# Reading a minibinder's interface with 3-dehydroquinate dehydratase

The surface this binder covers on 3-dehydroquinate dehydratase, from a Verrucomicrobiota bacterium, includes two exposed strand edges and neighboring helices that mix hydrophobic side chains with arginines. The 65-residue binder pairs a strand with each edge and lays a helix alongside.

Target sequence: MPRGSRSRHADAVITARHPHEGGANKLSLRQRRNLLTRFLRYAEYVDVELRSAFALHSLLTLANRKKVRRIISFHSFKSTPPPRILSAKARAAEAHGANMFKVATRIDTPMQLARLLSFITDKNVGLPVCAMGIGKLGAISRVLLARAGSALIYASIAARSNIEGQLSLEQVRALGVASPR

Starting binder: MTLDELEELFLRLVERAKKEGREPNPDGRGFPIEVNFALADGEPIPDNPDDVSVFSLRAVVPLER

Structure prediction before any mutation:
Amino acid sequence: MPRGSRSRHADAVITARHPHEGGANKLSLRQRRNLLTRFLRYAEYVDVELRSAFALHSLLTLANRKKVRRIISFHSFKSTPPPRILSAKARAAEAHGANMFKVATRIDTPMQLARLLSFITDKNVGLPVCAMGIGKLGAISRVLLARAGSALIYASIAARSNIEGQLSLEQVRALGVASPR
Amino acid sequence: MTLDELEELFLRLVERAKKEGREPNPDGRGFPIEVNFALADGEPIPDNPDDVSVFSLRAVVPLER
Repeated sequence: MPRGSRSRHADAVITARHPHEGGANKLSLRQRRNLLTRFLRYAEYVDVELRSAFALHSLLTLANRKKVRRIISFHSFKSTPPPRILSAKARAAEAHGANMFKVATRIDTPMQLARLLSFITDKNVGLPVCAMGIGKLGAISRVLLARAGSALIYASIAARSNIEGQLSLEQVRALGVASPR
Repeated sequence: MTLDELEELFLRLVERAKKEGREPNPDGRGFPIEVNFALADGEPIPDNPDDVSVFSLRAVVPLER
């Protein structure tokens, strides 16, 4: 009876992260499709990597029919590409029907931070962007990107984080970057 | 674990995460919770999703834009 209790179910962001973009282990394409399809009814967003968008086109189409917003994401754990490359990826995400482009890149240096800040402030794409850094400057980058126009900020719940630079929800609140909405 | 069991775990974990976030929300929604699925720890790579579990949860906090 999901309709009568939908407001009490998860407004979730569901993902089955590709192993080359931060997945913990190797789920096959079919396993990822089946899981995401099964849980779409609980999702406010479904998150699919840009590298998987073509192969998961049927899932993205189904998500659209079910009014589930599509995040198409890109993760670069070793570097931060130049803004022109990030813009091209955002445009590709838009062409695959994304409602939001999410980007997470390595930020160990001020130059890498500057690249991601330049990307988000130039706004060369016609859809909302969520941007975050991973690495030695990850935490400060997430604060700065939140102020620079990121649509979302991700935060750990409870004591556990497995991503270098991720803030806890308590830290996000303490830094004054989030709307309590 | 079966998909029905995973679904029950999913719903329980998300509801708990929303409560632990302690974010007041006048409309009752709270922050969205990201759920990332993965294979169960210590399990072989399965041919079907019944061997999967929840790998991680994160709060997804909307920002003013």

Every structure and effect here is a model's prediction, untested by experiment. Each mutant is compared with the baseline, the best design so far.

## Val35His and Asn36His

Do Val35His and Asn36His tend to improve or spoil binding? They are predicted to spoil it.

In the binder's first strand, His35 keeps valine's backbone hydrogen bonds to target Val13 and Thr15. His36, however, loses asparagine's hydrogen bond to the backbone of target Arg17, and binder Glu34 loses its salt bridge to that arginine. The bulkier rings may fit this edge poorly.

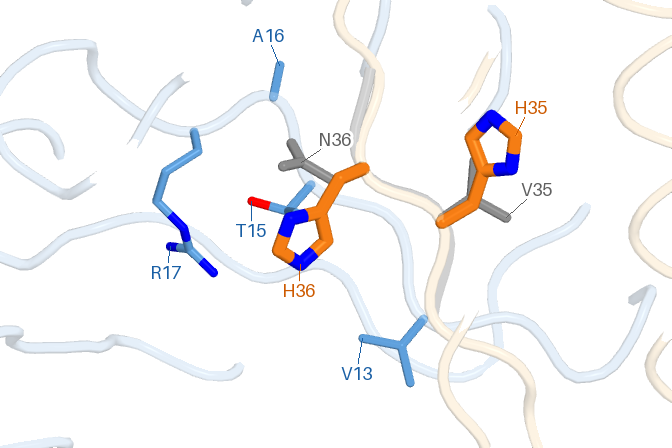
Val35His and Asn36His beside target Val13, Thr15 and Arg17, with old side chains gray, new ones orange and target residues blue. In every panel, a dashed line is a polar contact in that particular model; some don't hold up in repeat predictions, and the text doesn't count them.

## Glu20Arg and Arg29Val

Do Glu20Arg and Arg29Val damage the interface? No, predicted binding holds about level, and the baseline stays.

On the binder's helix, Arg20 rests against target Ile157 as glutamate did. Loop residue 29 trades a salt bridge with target Asp11 for contact with target Arg181. The changes may be individually minor or may cancel.

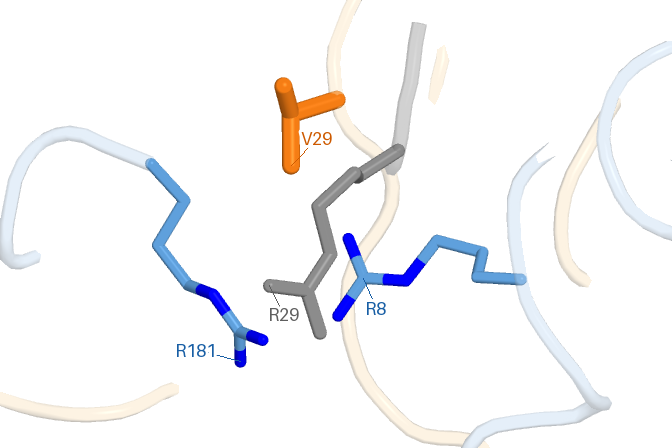
Arg29Val near target Arg8 and Arg181, with the old binder laid onto the new pose.

## Leu6Phe, Asn36Asp and Ala59Pro

Is the Leu6Phe, Asn36Asp, Ala59Pro mutant a tighter or looser binder than the baseline? Looser, by prediction.

All three keep their partners: helix residue 6 touches target Phe39, residue 36 meets target Thr15 and Arg17, and second-strand residue 59 bonds to target Ala155. Contacts therefore explain little, although proline's constrained backbone generally suits strands poorly.

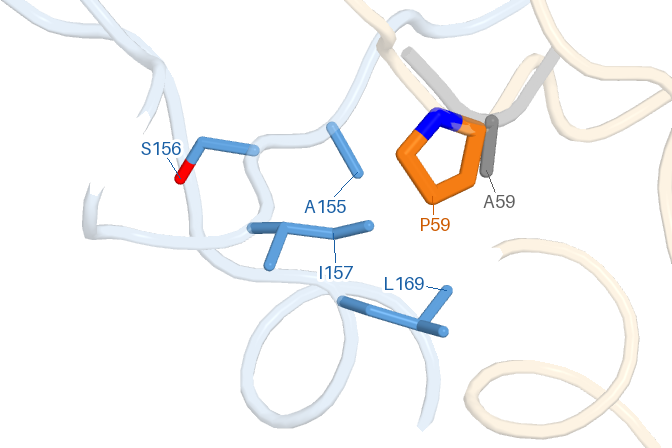
Ala59Pro beside target Ala155, Ile157 and Leu169.

## Val14Phe, Arg22Glu and Pro46Gln

What do Val14Phe, Arg22Glu and Pro46Gln do to affinity? They lower it in the model.

On the helix, the larger Phe14 moves from target Ala10 to Asp11 and Ala12, while Glu22 loses a backbone hydrogen bond to target Arg173. Loop residue 46 loses its own to target Gln31. Either lost bond, or the added bulk, could contribute.

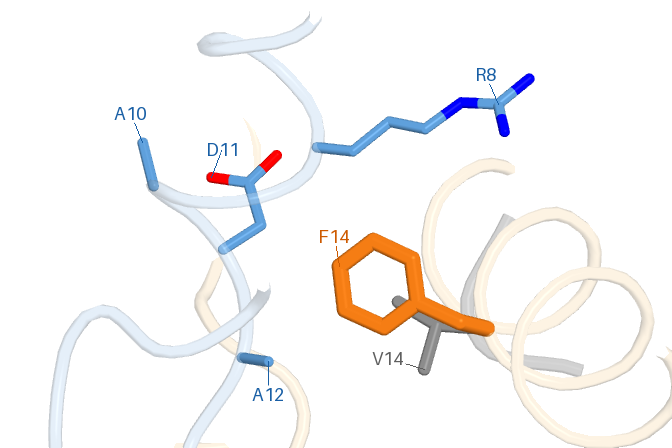
Val14Phe near target Ala10, Asp11 and Ala12.

## Val14Ala and Phe37Met

Do Val14Ala and Phe37Met help or hurt binding? They are expected to hurt it.

Ala14 no longer reaches target Ala10. First-strand Met37 keeps phenylalanine's contacts with target Ile14, Leu35 and Phe39 and adds Leu36, but the binder shifts, breaking the salt bridges from its Asp4 and Glu7 to target Arg38. A rigid ring may position the binder better than flexible methionine.

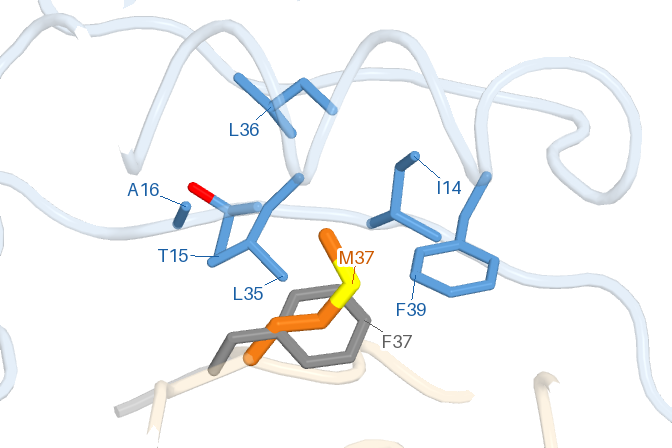
Phe37Met among target Ile14, Leu35, Leu36 and Phe39.

## Glu7Gly and Ala17Glu

Do Glu7Gly and Ala17Glu harm the interface? Yes, predicted binding suffers greatly.

Binder Glu7 forms salt bridges with target Arg38 and Arg41, lies against Phe39 and hydrogen-bonds to Tyr42. Glycine can do none of this and tends to destabilize helices. Farther along the helix, Glu17 loses alanine's faint contact with target Ile157. The binder shifts, plausibly because its helix has lost an anchor.

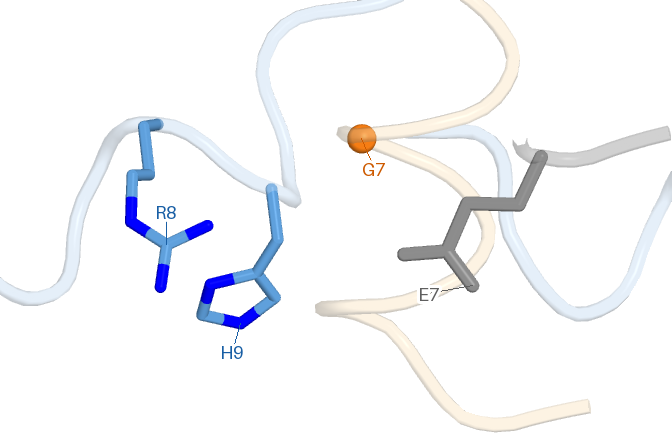
Glu7Gly near target Arg8 and His9, with the old binder laid onto the new pose.

## Glu7Leu, Phe10Tyr and Leu39Tyr

Does the Glu7Leu, Phe10Tyr, Leu39Tyr mutant bind more tightly or more loosely? Far more loosely, the model predicts.

No reliable placement emerges, so the new contacts are unknown. Leucine removes the charge facing target Arg38 and Arg41. Tyr10 adds a hydroxyl where the helix met target Ile14, Phe39 and Tyr42, and Tyr39 enlarges a strand residue that touched target Asn25. Any could be responsible.

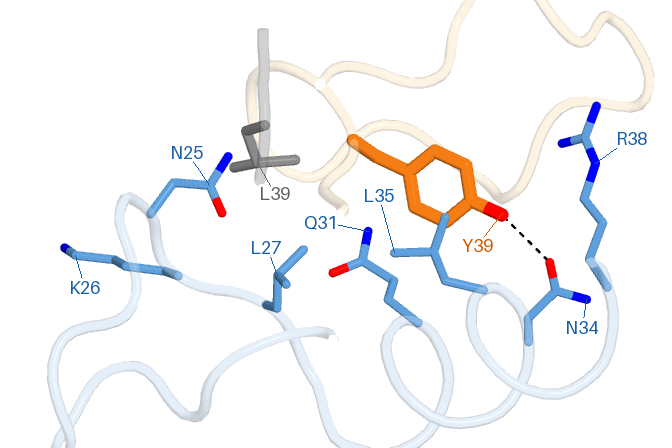
Leu39Tyr near target Asn25, Leu27 and Gln31.

## Phe55Leu and Pro62Gln

How do Phe55Leu and Pro62Gln affect affinity? The computed affinity falls.

Both lie in the second strand. Leu55 loses phenylalanine's light contact with target Ala24 and Asn162, while Gln62, like proline, only brushes target Ala151 and Leu152. Such marginal contacts leave the decline unexplained.

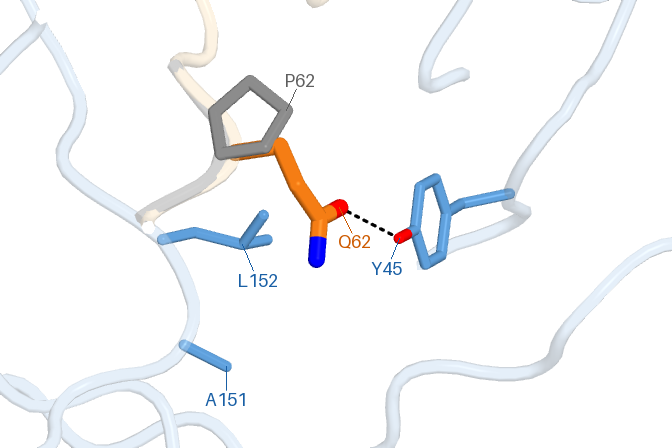
Pro62Gln near target Tyr45, Ala151 and Leu152.

## Ala59Gly and Pro62Thr

Do Ala59Gly and Pro62Thr tend to strengthen or weaken binding? They are predicted to weaken it.

Gly59 keeps its backbone pairing with target Ala155 but lacks the methyl group that touched target Ile157 and Leu169. Thr62 still only grazes the target. Lost packing and a more flexible strand are plausible causes.

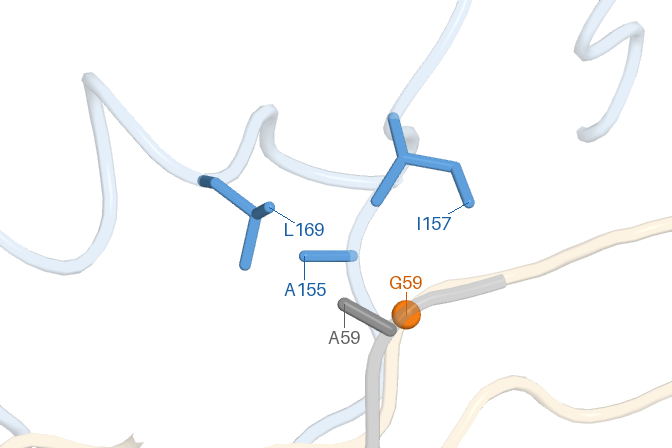
Ala59Gly beside target Ala155, Ile157 and Leu169.

## Pro24Val, Asn36Asp and Pro46Thr

Do Pro24Val, Asn36Asp and Pro46Thr damage the interface? No, binding is predicted to benefit, and this mutant becomes the baseline.

At the helix's end, Pro24 had no lasting contact. Val24 nestles against target Leu169, Glu170 and Arg173 and makes a backbone hydrogen bond to Arg173. Asp36 and Thr46 preserve their predecessors' contacts, while binder Asp47 gains a salt bridge with target Arg30. Valine's packing is an appealing explanation, but is not isolated here.

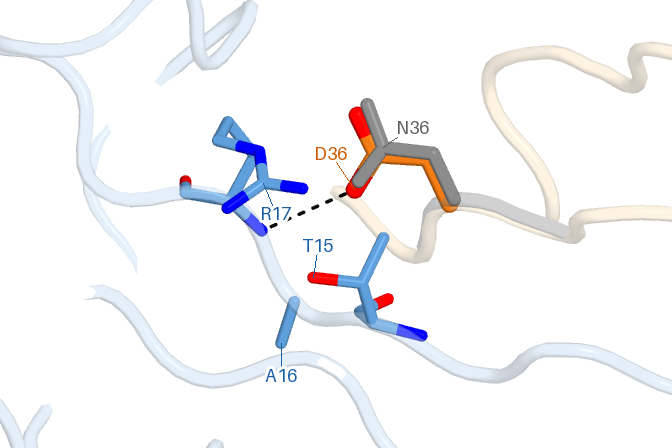
Asn36Asp beside target Thr15, Ala16 and Arg17.

## Glu34Asp, Phe37Tyr and Leu57Met

Is the Glu34Asp, Phe37Tyr, Leu57Met mutant tighter or looser than the baseline? It is modelled as much looser.

The shorter Asp34 hydrogen-bonds to target Thr15 but loses glutamate's salt bridge with target Lys102. Tyr37 brings a polar hydroxyl toward hydrophobic target Leu35 and Phe39. Second-strand Met57 skims target Arg160, where leucine had no steady partner. Reach at 34 and a nonpolar ring at 37 may both matter.

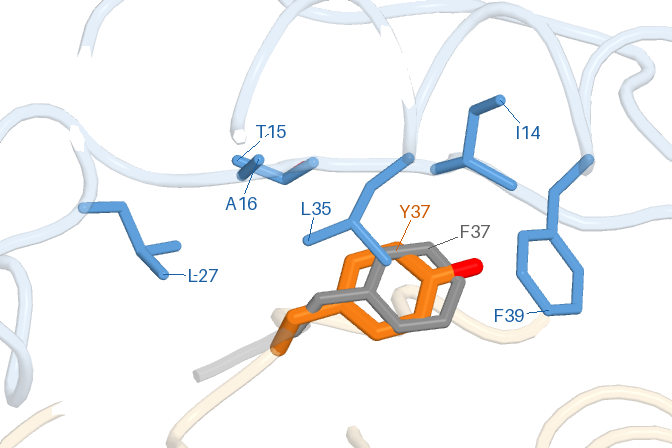
Phe37Tyr among target Ile14, Leu35 and Phe39.

## Gly21Ala and Arg58Gln

What do Gly21Ala and Arg58Gln do to affinity? They leave predicted affinity essentially unchanged, and neither is kept.

Helix residue 21 scarcely reaches target Leu169 in either form. Second-strand Gln58 stays against target Tyr154, removes a positive charge near target Lys102 and hydrogen-bonds to target Gln166. This apparently better chemistry brings no clear gain.

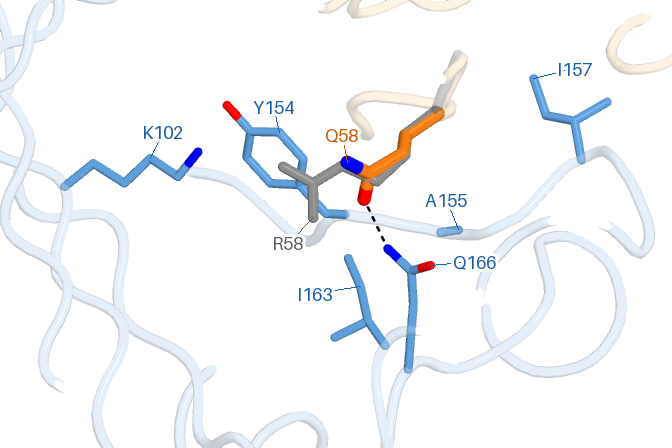
Arg58Gln near target Lys102, Tyr154 and Gln166.

## Asn25Leu and Ile45Pro

Do Asn25Leu and Ile45Pro tend to improve or spoil binding? They are predicted to improve it, and both join the baseline.

Both sit in binder loops. Leu25 keeps asparagine's contact with target Arg173 and adds Leu169, a natural partner for a hydrophobic side chain. Pro45 gives up isoleucine's packing against target Lys26 and Ser28, only grazing the lysine, but may stiffen its loop.

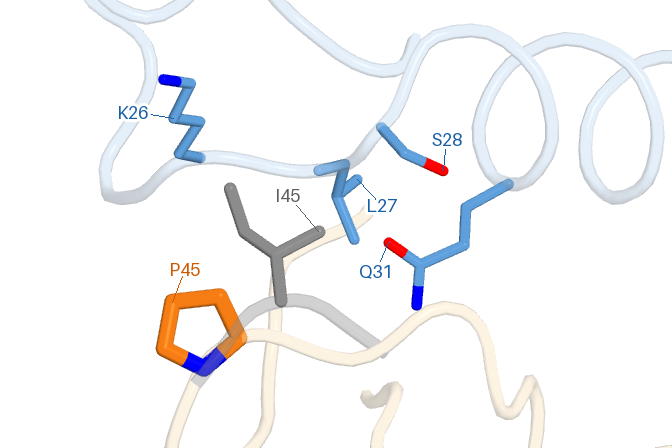
Ile45Pro near target Lys26, Leu27 and Ser28.

## Glu20Arg and Val61Ile

Do Glu20Arg and Val61Ile harm the interface? No, computed binding improves, making this the baseline.

Glu20 lay lightly against target Ile157, whereas Arg20 forms a salt bridge with target Glu170. That bridge was absent from the earlier Arg20 mutant, suggesting that context matters. Second-strand Ile61 keeps valine's pairing with target Ile153, and its extra carbon extends the packing to target Ala178. Either change could supply the gain.

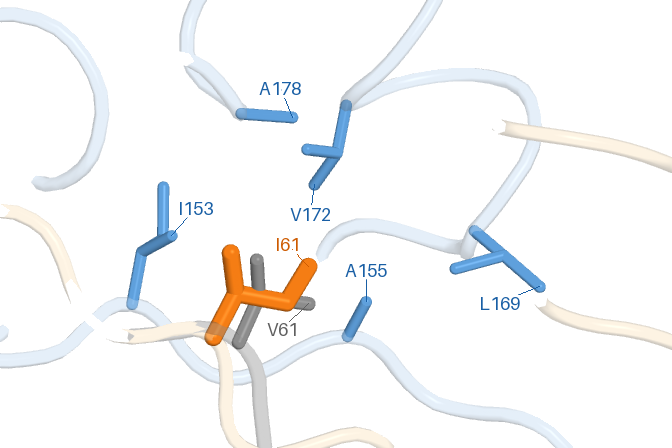
Val61Ile among target Ile153, Val172 and Ala178.

## Leu6Phe, Val54His and Leu63Val

Is the Leu6Phe, Val54His, Leu63Val mutant a tighter or looser binder? Far looser, by prediction, so the baseline stands.

Phe6 still touches target Phe39, and second-strand His54 loses valine's slight contact with target Arg160. In the binder's tail, Val63 retains leucine's contacts with target Ala146, Ala151, Leu152 and Ile153 but loses a backbone hydrogen bond to Arg181. Valine may fill this site less well, though these differences hardly explain so large a drop.

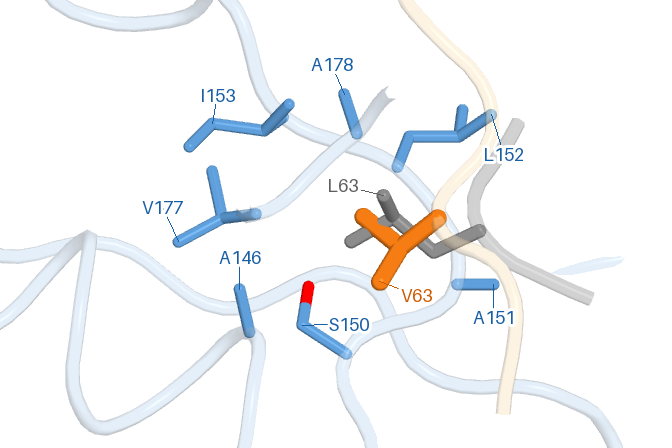
Leu63Val among target Ala146, Ala151, Leu152 and Ile153.

## What the target asks of a binder

The best design carries Glu20Arg, Pro24Val, Asn25Leu, Asn36Asp, Ile45Pro, Pro46Thr and Val61Ile. It is predicted to bind far better than the start, with a confidently modelled interface.

Final binder: MTLDELEELFLRLVERAKKRGREVLPDGRGFPIEVDFALADGEPPTDNPDDVSVFSLRAVIPLER

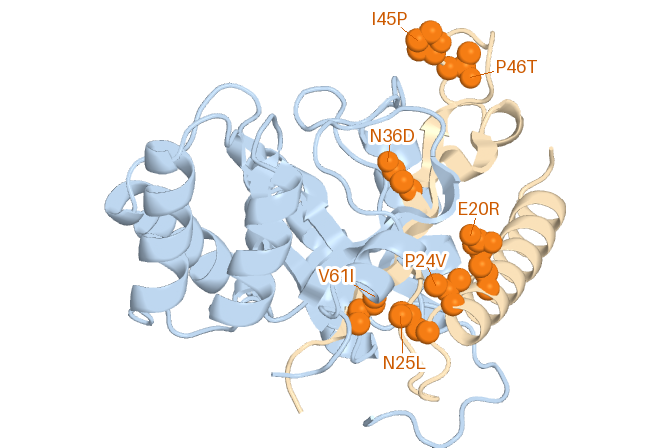
The final complex, with the target pale blue, the binder pale orange and side chains that differ from the start as orange spheres.

The predictions favor backbone pairing along both edges: binder residues 33–37 with target Asp11–Thr15, and 57–63 with target Ala151–Ala158. Around these, they favor charges that reach their partners, with binder Glu7 facing target Arg38 and Arg41, Glu34 facing target Lys102, and Arg20 facing target Glu170.

They also favor nonpolar rings at binder positions 10 and 37 against target Phe39, aliphatic side chains at 24 and 25 over target Leu169 and Arg173, and alanine, isoleucine and leucine at 59, 61 and 63.

Since changes always came in groups, the warnings are tentative. The predictions argue against removing the binder's acid at 7, shortening 34 or 63, putting histidines at 35 and 36, and replacing Phe10, Val14, Phe37, Ala59 or Pro62 with the residues tried here.